# Side-chain substitutions in a minibinder against the NrdR ATP-cone domain

The target was the ATP-cone domain of the transcriptional repressor NrdR from Oceanobacillus iheyensis.

Target sequence: LIVVKKDGVRQEFSREKLMRGLIRACEKRPVALETIESIALEVEKKLRNAGNPEVSSNSIGEMVMELLSKVDEVSYVRFASVYRQFKDITV

Starting binder sequence: SEEERKARIDELRKELDKLAIEHLRLIREGAPEEEIQEVFRKVLRVGHELKIEYIKEDPWLDQLMQ

In silico complex, binder last:
């Protein structure tokens, strides 16, 4: 599974990299590590089940933000503002 | 130093959380768009500052943000 960045760079999908970002996004927030692991696994499952060998980094970010918004809204805002470049942070 | 970076990260994280809570509250209360956007700009500024510190600690994270 290959992640295609905005500049066209290709990297293999890394659940560990996603976990690292999620852990920081949820640091000092009331989000259990088990919940963070579940988010990372759900994202990976959705990507692999889609059947496409390539996925945009934007798609991964959108999946993460959707799942985080259901878990902790502050973690969602933190992730969006730190790891994504978007004009709209909506709840 | 590493200790200074960790302290700054802690400071920025606390500030970002405070701003995020305020931003979400303003949205829920239906505050004027200008007020919501003013706080949102602060969220983005502090989030960017925190991103810079995280990348210094782990340069690999920069690739996730593109």
């Amino acid at each position: 599974l290959i992640v295609v960045k905005k500049d066209g760079v290709r990297q293999e999908f890394s659940r560990e990299k996603l976990m690292r970002g999620l852990i920081r996004a949820c640091e000092k927030r009331p989000v259990a590590l088990e919940t963070i692991e579940s988010i990372a696994l759900e994202v990976e499952k959705k990507l692999r089940n889609a059947g496409n060998p390539e996925v945009s980094s934007n798609s991964i970010g959108e999946m993460v933000m959707e799942l985080l918004s259901k878990v902790d809204e502050v973690s969602y805002v933190r992730f969006a503002s730190v790891y994504r470049q978007f004009k709209d942070i909506t709840v | 130093s590493e200790e200074e970076r960790k302290a700054r990260i802690d400071e920025l994280r606390k500030e970002l959380d405070k701003l995020a809570i305020e931003h979400l509250r303003l949205i829920r209360e239906g505050a004027p768009e200008e007020e919501i956007q003013e706080v949102f700009r602060k969220v983005l500024r502090v989030g960017h500052e925190l991103k810079i510190e995280y990348i210094k600690e782990d340069p690999w994270l920069d690739q996730l943000m593109q």

All structures and effects on binding were computed rather than measured, and may be mistaken.

## Helix 1 and the target surface around V77

A20L enlarged an alanine in binder helix 1 that rested against target V77. The variant ranked far lower than the starting design, which remained the parent sequence. It could not be placed reliably on the target. Probably the helices approached so closely here that a methyl group fitted but a leucine did not.

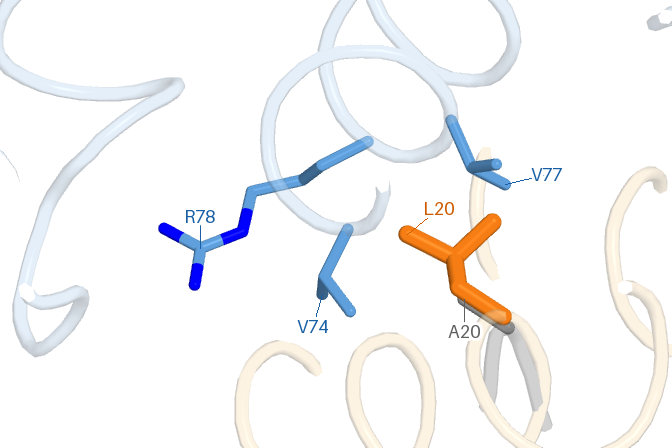
A20L laid onto the parent's pose near target V74, V77 and R78, with the old side chain gray, the new one orange and target residues blue. These views use one predicted model apiece and draw its polar contacts as dashes; the text counts only contacts that most of the models share.

One turn along, L24V shortened a leucine that lay against target E73 and V77. Predicted binding was greatly reduced, again without a trustworthy pose. Valine has less reach than leucine and is less comfortable in a helix, and either property could have been responsible.

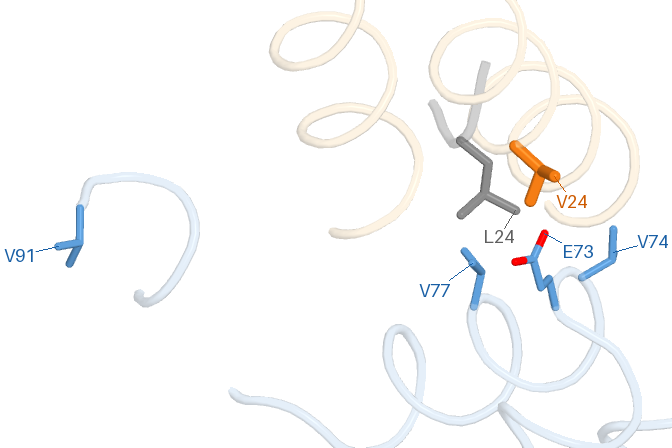
L24V beside target E73, V74, V77 and V91.

## The C-terminal loop and the helices preceding it

Q63S altered a glutamine in the binder's C-terminal loop that hydrogen-bonded to target Q11 and, through its backbone, to target K5. Predicted binding was essentially unchanged, and the parent sequence was kept. Serine preserved those bonds and added another to target K17, suggesting that the long amide side chain was dispensable.

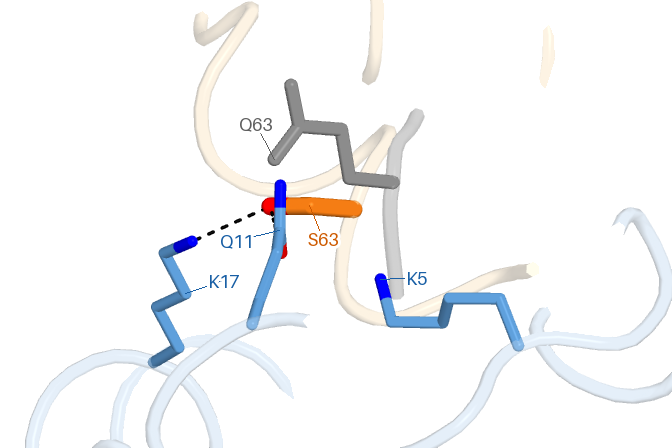
Q63S with target K5, Q11 and K17.

D17L+W60Q+L64F combined changes in helix 1 and the loop. Binder D17 had touched target V74 and formed a salt bridge with target R78, while binder W60 and L64 both leaned on target K17. This variant was far inferior by the score. It docked differently, with L17 grazing target S69, Q60 lacking a stable partner and F64 meeting target K28. Losing the salt bridge may have helped dislodge the binder, but that effect could not be separated from the loop changes.

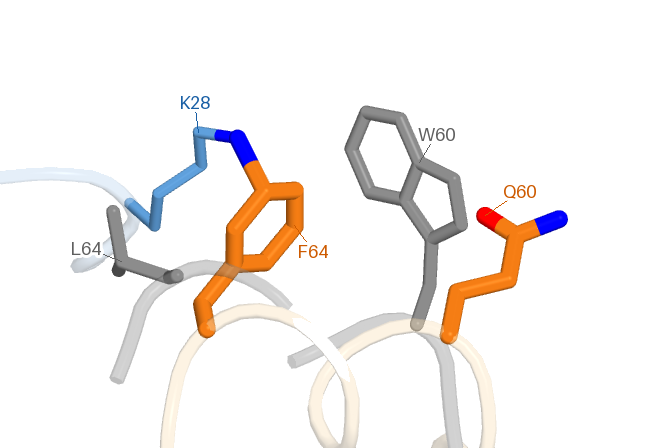
L64F and W60Q with target K28, the old binder laid onto the new pose.

Q63Y put an aromatic ring in place of the glutamine bonded to target K5 and Q11. It ranked about level with the parent sequence and was not retained. The tyrosine lay against target V3, Q11 and K17 and hydrogen-bonded to the backbone of target S14. Elsewhere, binder D62 gained a salt bridge to target K5, while binder R28 lost its bridge to target E73. Such exchanges may have cancelled out, although the similar result with serine pointed to a tolerant position.

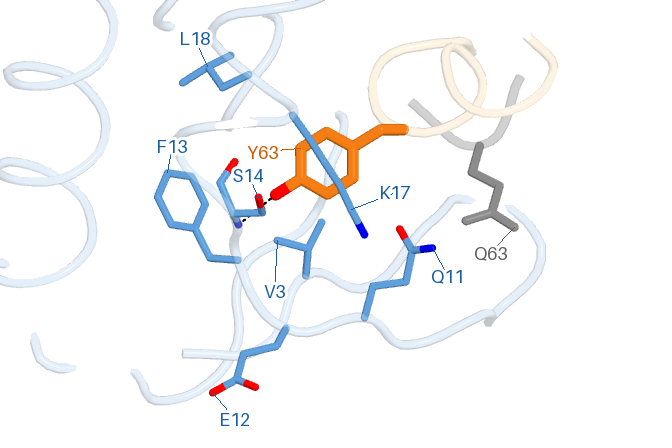
Q63Y among target V3, Q11, S14, K17 and their neighbours.

M65Y replaced a loop methionine that touched target Y83. Predicted binding improved, and this variant became the parent sequence. The tyrosine reached target V82 as well as Y83, and binder Q63 exchanged its hydrogen bond to target Q11 for one to target K17. A rigid ring plausibly covered this hydrophobic patch better than the flexible methionine had.

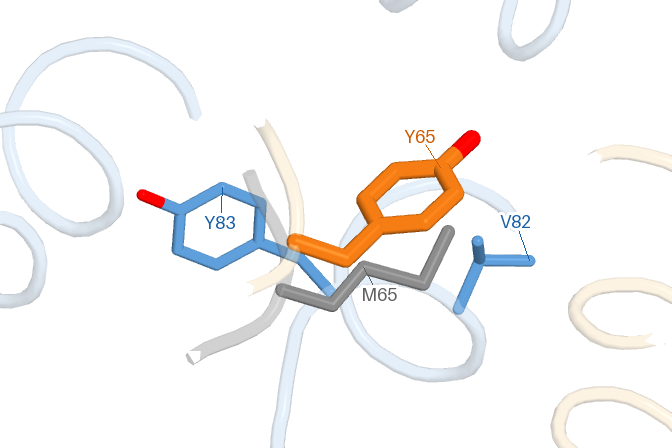
M65Y next to target V82 and Y83.

## Helix 2 near target F86, and the flanking contacts

In binder helix 2, L44M changed a leucine that contacted target S81 and I89. The variant ranked higher and was carried forward, so the parent sequence now held M44 and Y65. The methionine settled against target F86, while binder R13 lost its salt bridge to target E27. Reaching the phenylalanine ring, a good partner for a polarizable thioether, may have provided the advantage, though other hydrophobic side chains might make the same contact.

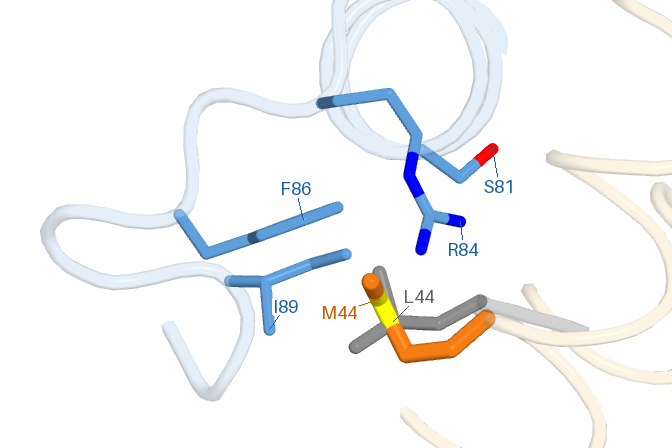
L44M with target S81, R84, F86 and I89.

H23F replaced a helix 1 histidine that had no persistent contact with the target. Predicted binding was reduced. The phenylalanine only brushed target V77. Binder Y65 traded target V82 for L18, binder L24 picked up target V74, and binder R13 left target K28. The ring added little interface, but these mixed changes did not clearly explain the decline.

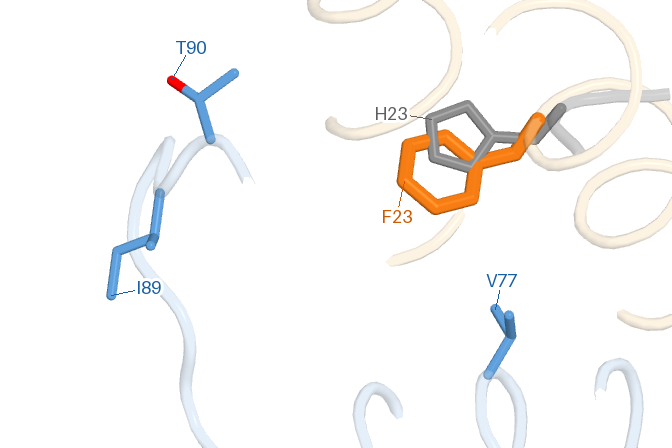
H23F near target V77, I89 and T90.

R13W+L64Y+Q66Y introduced aromatic residues into helix 1 and the loop. Binder R13 had lain along target K28 and R78, and binder L64 against target K17, L18 and Y83. The binder's terminal Q66 had touched target K5 and made backbone hydrogen bonds to target K6 and S57. The combination ranked far below the parent sequence. No dependable pose emerged, so crowding by the larger rings was only a guess, and no single substitution could be blamed.

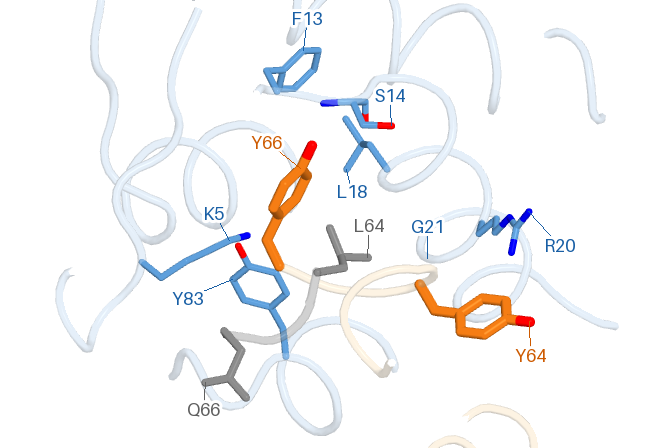
Q66Y and L64Y laid onto the parent's pose, with target residues including K5, L18, R20 and Y83.

M44V placed a short, branched side chain where methionine had met target F86. Predicted binding fell sharply. Valine made no lasting contact with the target, and the return of the salt bridge between binder R13 and target E27 did not compensate. Since both leucine and methionine had reached the target from here, valine was probably too short to span the gap.

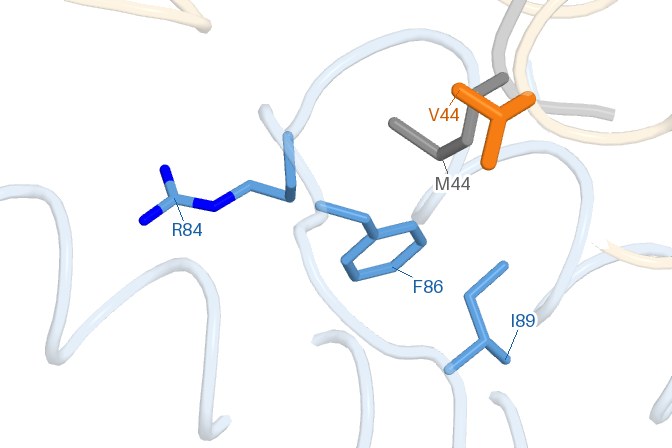
M44V with target R84, F86 and I89.

## The hydrophobic patches and their charged rim

Y65W enlarged the loop ring that sat on target V82 and Y83. By the score, it was inferior to the parent sequence. Tryptophan contacted target L18, G61, F79 and Y83, but neighbouring binder Q66 lost its backbone hydrogen bond to target S57. The bulky indole may have entered this pocket only by disturbing the end of the chain, so that broader contact did not amount to a better fit.

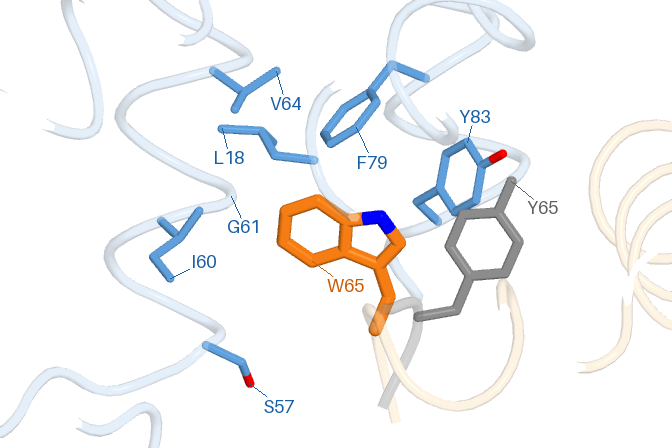
Y65W among target L18, S57, G61, F79, Y83 and nearby residues.

L24I swapped the helix 1 leucine facing target E73 and V77 for its isomer. This variant ranked lower. Isoleucine kept those partners and added target V74, so lost contacts were not the explanation. Like valine, it branches at the beta carbon, which may have suited the helix or the local packing less well than leucine's more distant branch.

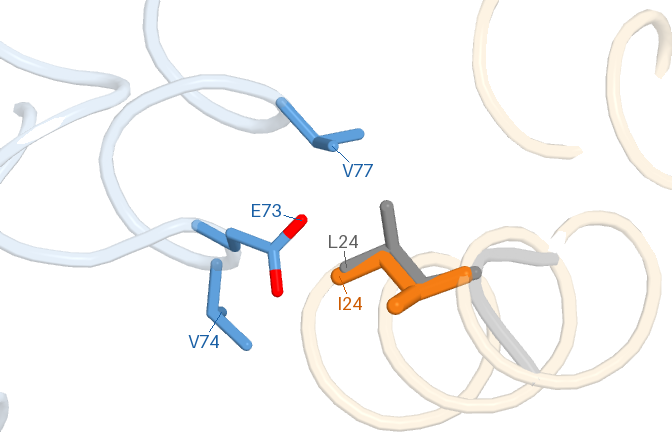
L24I against target E73, V74 and V77.

R13V+D17N+L24F changed much of the binding face of helix 1. In the parent sequence, R13 touched target K28 and R78, D17 touched target V74 and paired with target R78, and L24 met target E73 and V77. Predicted binding was strongly reduced. Binder V13 contacted target E27 and K28, F24 kept the leucine's partners, and N17 made only a hydrogen bond to target R78. Removing the negative charge beside that arginine was a plausible cost, despite a new salt bridge from binder D10 to target K28, but the other substitutions could also have contributed.

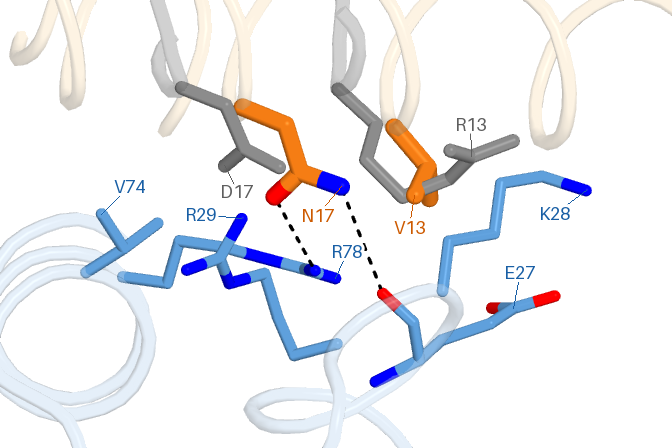
R13V and D17N with target E27, K28, R29, V74 and R78.

In I21V+E57K+L61E, the old helix 1 isoleucine had skimmed target V74, the helix 2 glutamate had formed a salt bridge with target R24, and the loop leucine had rested on target R20. The result was far inferior by the score. Binder V21 remained marginal and K57 found no stable partner. Binder E61 took over the bridge to target R24, but the one between binder D58 and target R20 disappeared. A lysine near these arginines was probably unfavorable, although it was never tested alone.

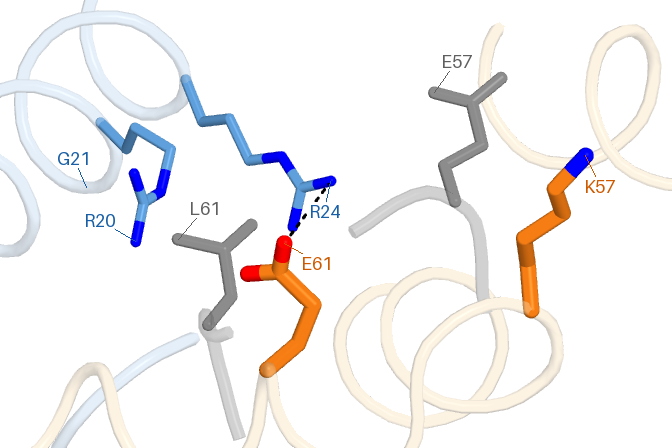
L61E and E57K near target R20, G21 and R24.

Y65V removed the ring that covered target V82 and Y83. It ranked much lower than the parent sequence. Valine retained only target Y83, and binder W60 and L64 lost touch with target E16 and K17, respectively. A small side chain apparently filled too little of the site to hold the loop in the same arrangement.

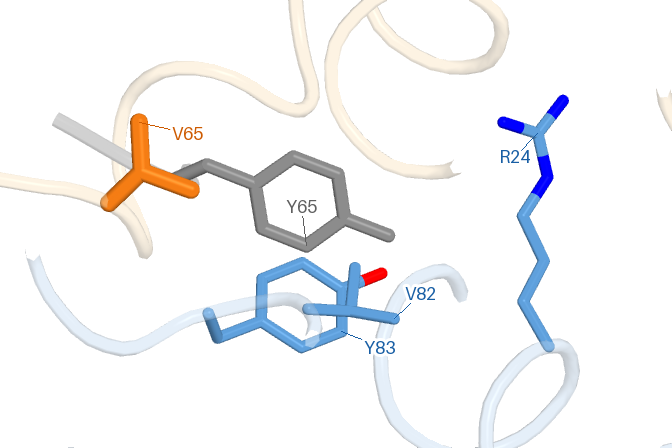
Y65V with target R24, V82 and Y83.

L16M+L24V+E57Q affected both helices. Binder L16 had leaned on target R78, L24 had met target E73 and V77, and E57 had paired with target R24. Predicted binding was reduced by a wide margin. The pose shifted: M16 still touched target R78, but V24 exchanged target V77 for V74, and Q57 offered target R24 a hydrogen bond in place of the salt bridge. L24V had been very costly alone in the starting design, making it the leading suspect, perhaps compounded by the lost charge.

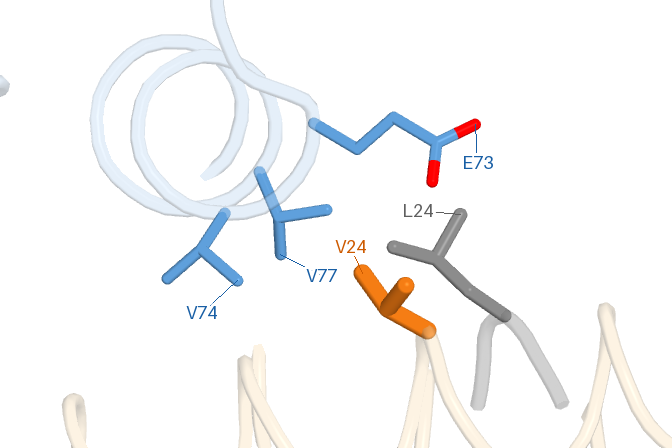
L24V beside target E73, V74 and V77.

## The pocket at target F79 and the target's C-terminal segment

M44L+W60S+Y65F returned helix 2 position 44 to leucine and altered the loop. Binder M44 had touched target F86, W60 had spread over target E16, K17 and R20, and Y65 had covered target V82 and Y83. The variant was superior by the score and became the parent sequence.

Binder L44 now reached target F86, so that contact did not require methionine. Binder S60 hydrogen-bonded to target R20, and Q63 moved its hydrogen bonding to target D7. Binder F65 sat among target L18, G21, I60, G61, V64, F79 and Y83, with a backbone hydrogen bond to target R84. Lacking tyrosine's hydroxyl and tryptophan's bulk, phenylalanine may have been easier to bury in this largely nonpolar pocket. The gain, however, could be assigned only to the substitutions together.

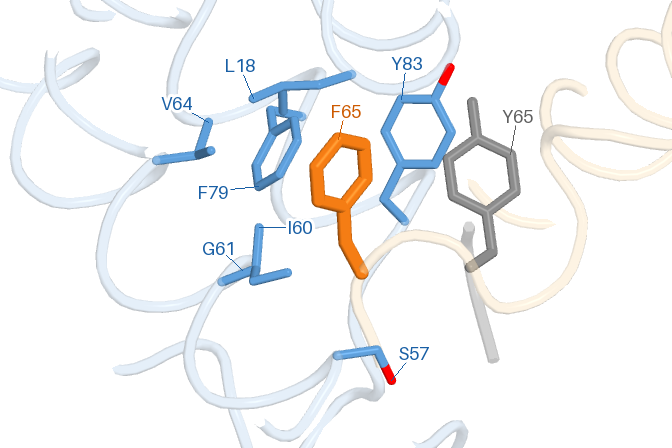
Y65F with target L18, S57, I60, G61, V64, F79 and Y83, the old binder laid onto the new pose.

F40L trimmed a helix 2 phenylalanine that lay against target I89 and V91. Predicted binding was about the same, and the parent sequence stayed in place. Leucine contacted target F86 and I89, while binder L44 also reached target S81. This stretch of the target seemed to accept either an aromatic or an aliphatic partner.

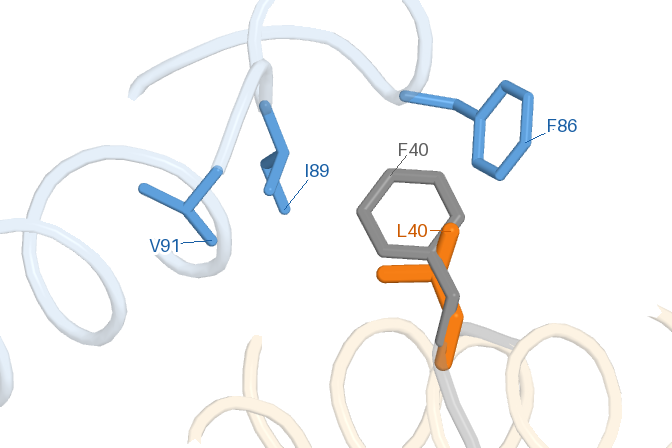
F40L near target F86, I89 and V91.

## What the target wants from a binder

The best design overall was the M44L+W60S+Y65F variant. It ranked far higher than the start and had a confidently predicted interface. Because position 44 had returned to leucine, its net difference from the starting design was just W60S+M65F.

Final binder sequence: SEEERKARIDELRKELDKLAIEHLRLIREGAPEEEIQEVFRKVLRVGHELKIEYIKEDPSLDQLFQ

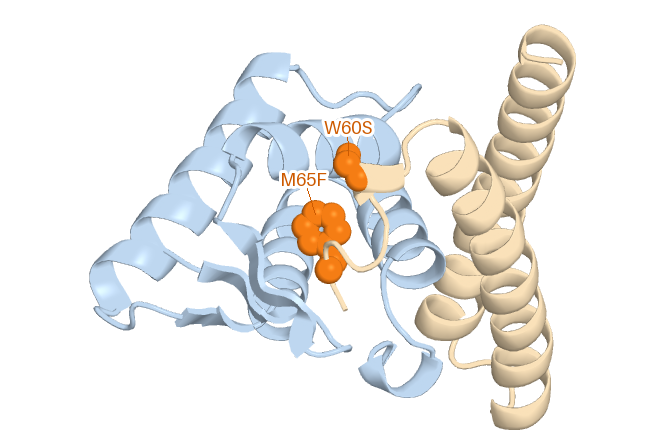
The whole final complex, with the target pale blue, the binder pale orange and side chains that differ from the start as orange spheres.

The predictions favored a single aromatic ring at binder position 65, especially phenylalanine in the pocket around target F79 and Y83, accompanied by serine at position 60. On helix 1 they favored a small alanine at 20 and a leucine at 24 against target V77. On helix 2, position 44 was best served by leucine or methionine, long enough to reach target F86. Binder L50, K51 and Y54 met target V82 but were never varied.

Around these hydrophobic contacts, the preferred designs paired binder D17, E57 and D58 with target R78, R24 and R20, respectively. That evidence was less direct, since D17 and E57 were changed only in combinations and D58 not at all. Binder positions 40 and 63 tolerated the substitutions tried.

The predictions argued against extra bulk at binder position 20, phenylalanine at 23, beta-branched residues at 24, valine at 44 or 65, and tryptophan at 65. More tentatively, they also disfavored neutralizing or reversing the acidic side chains that faced the target's arginines.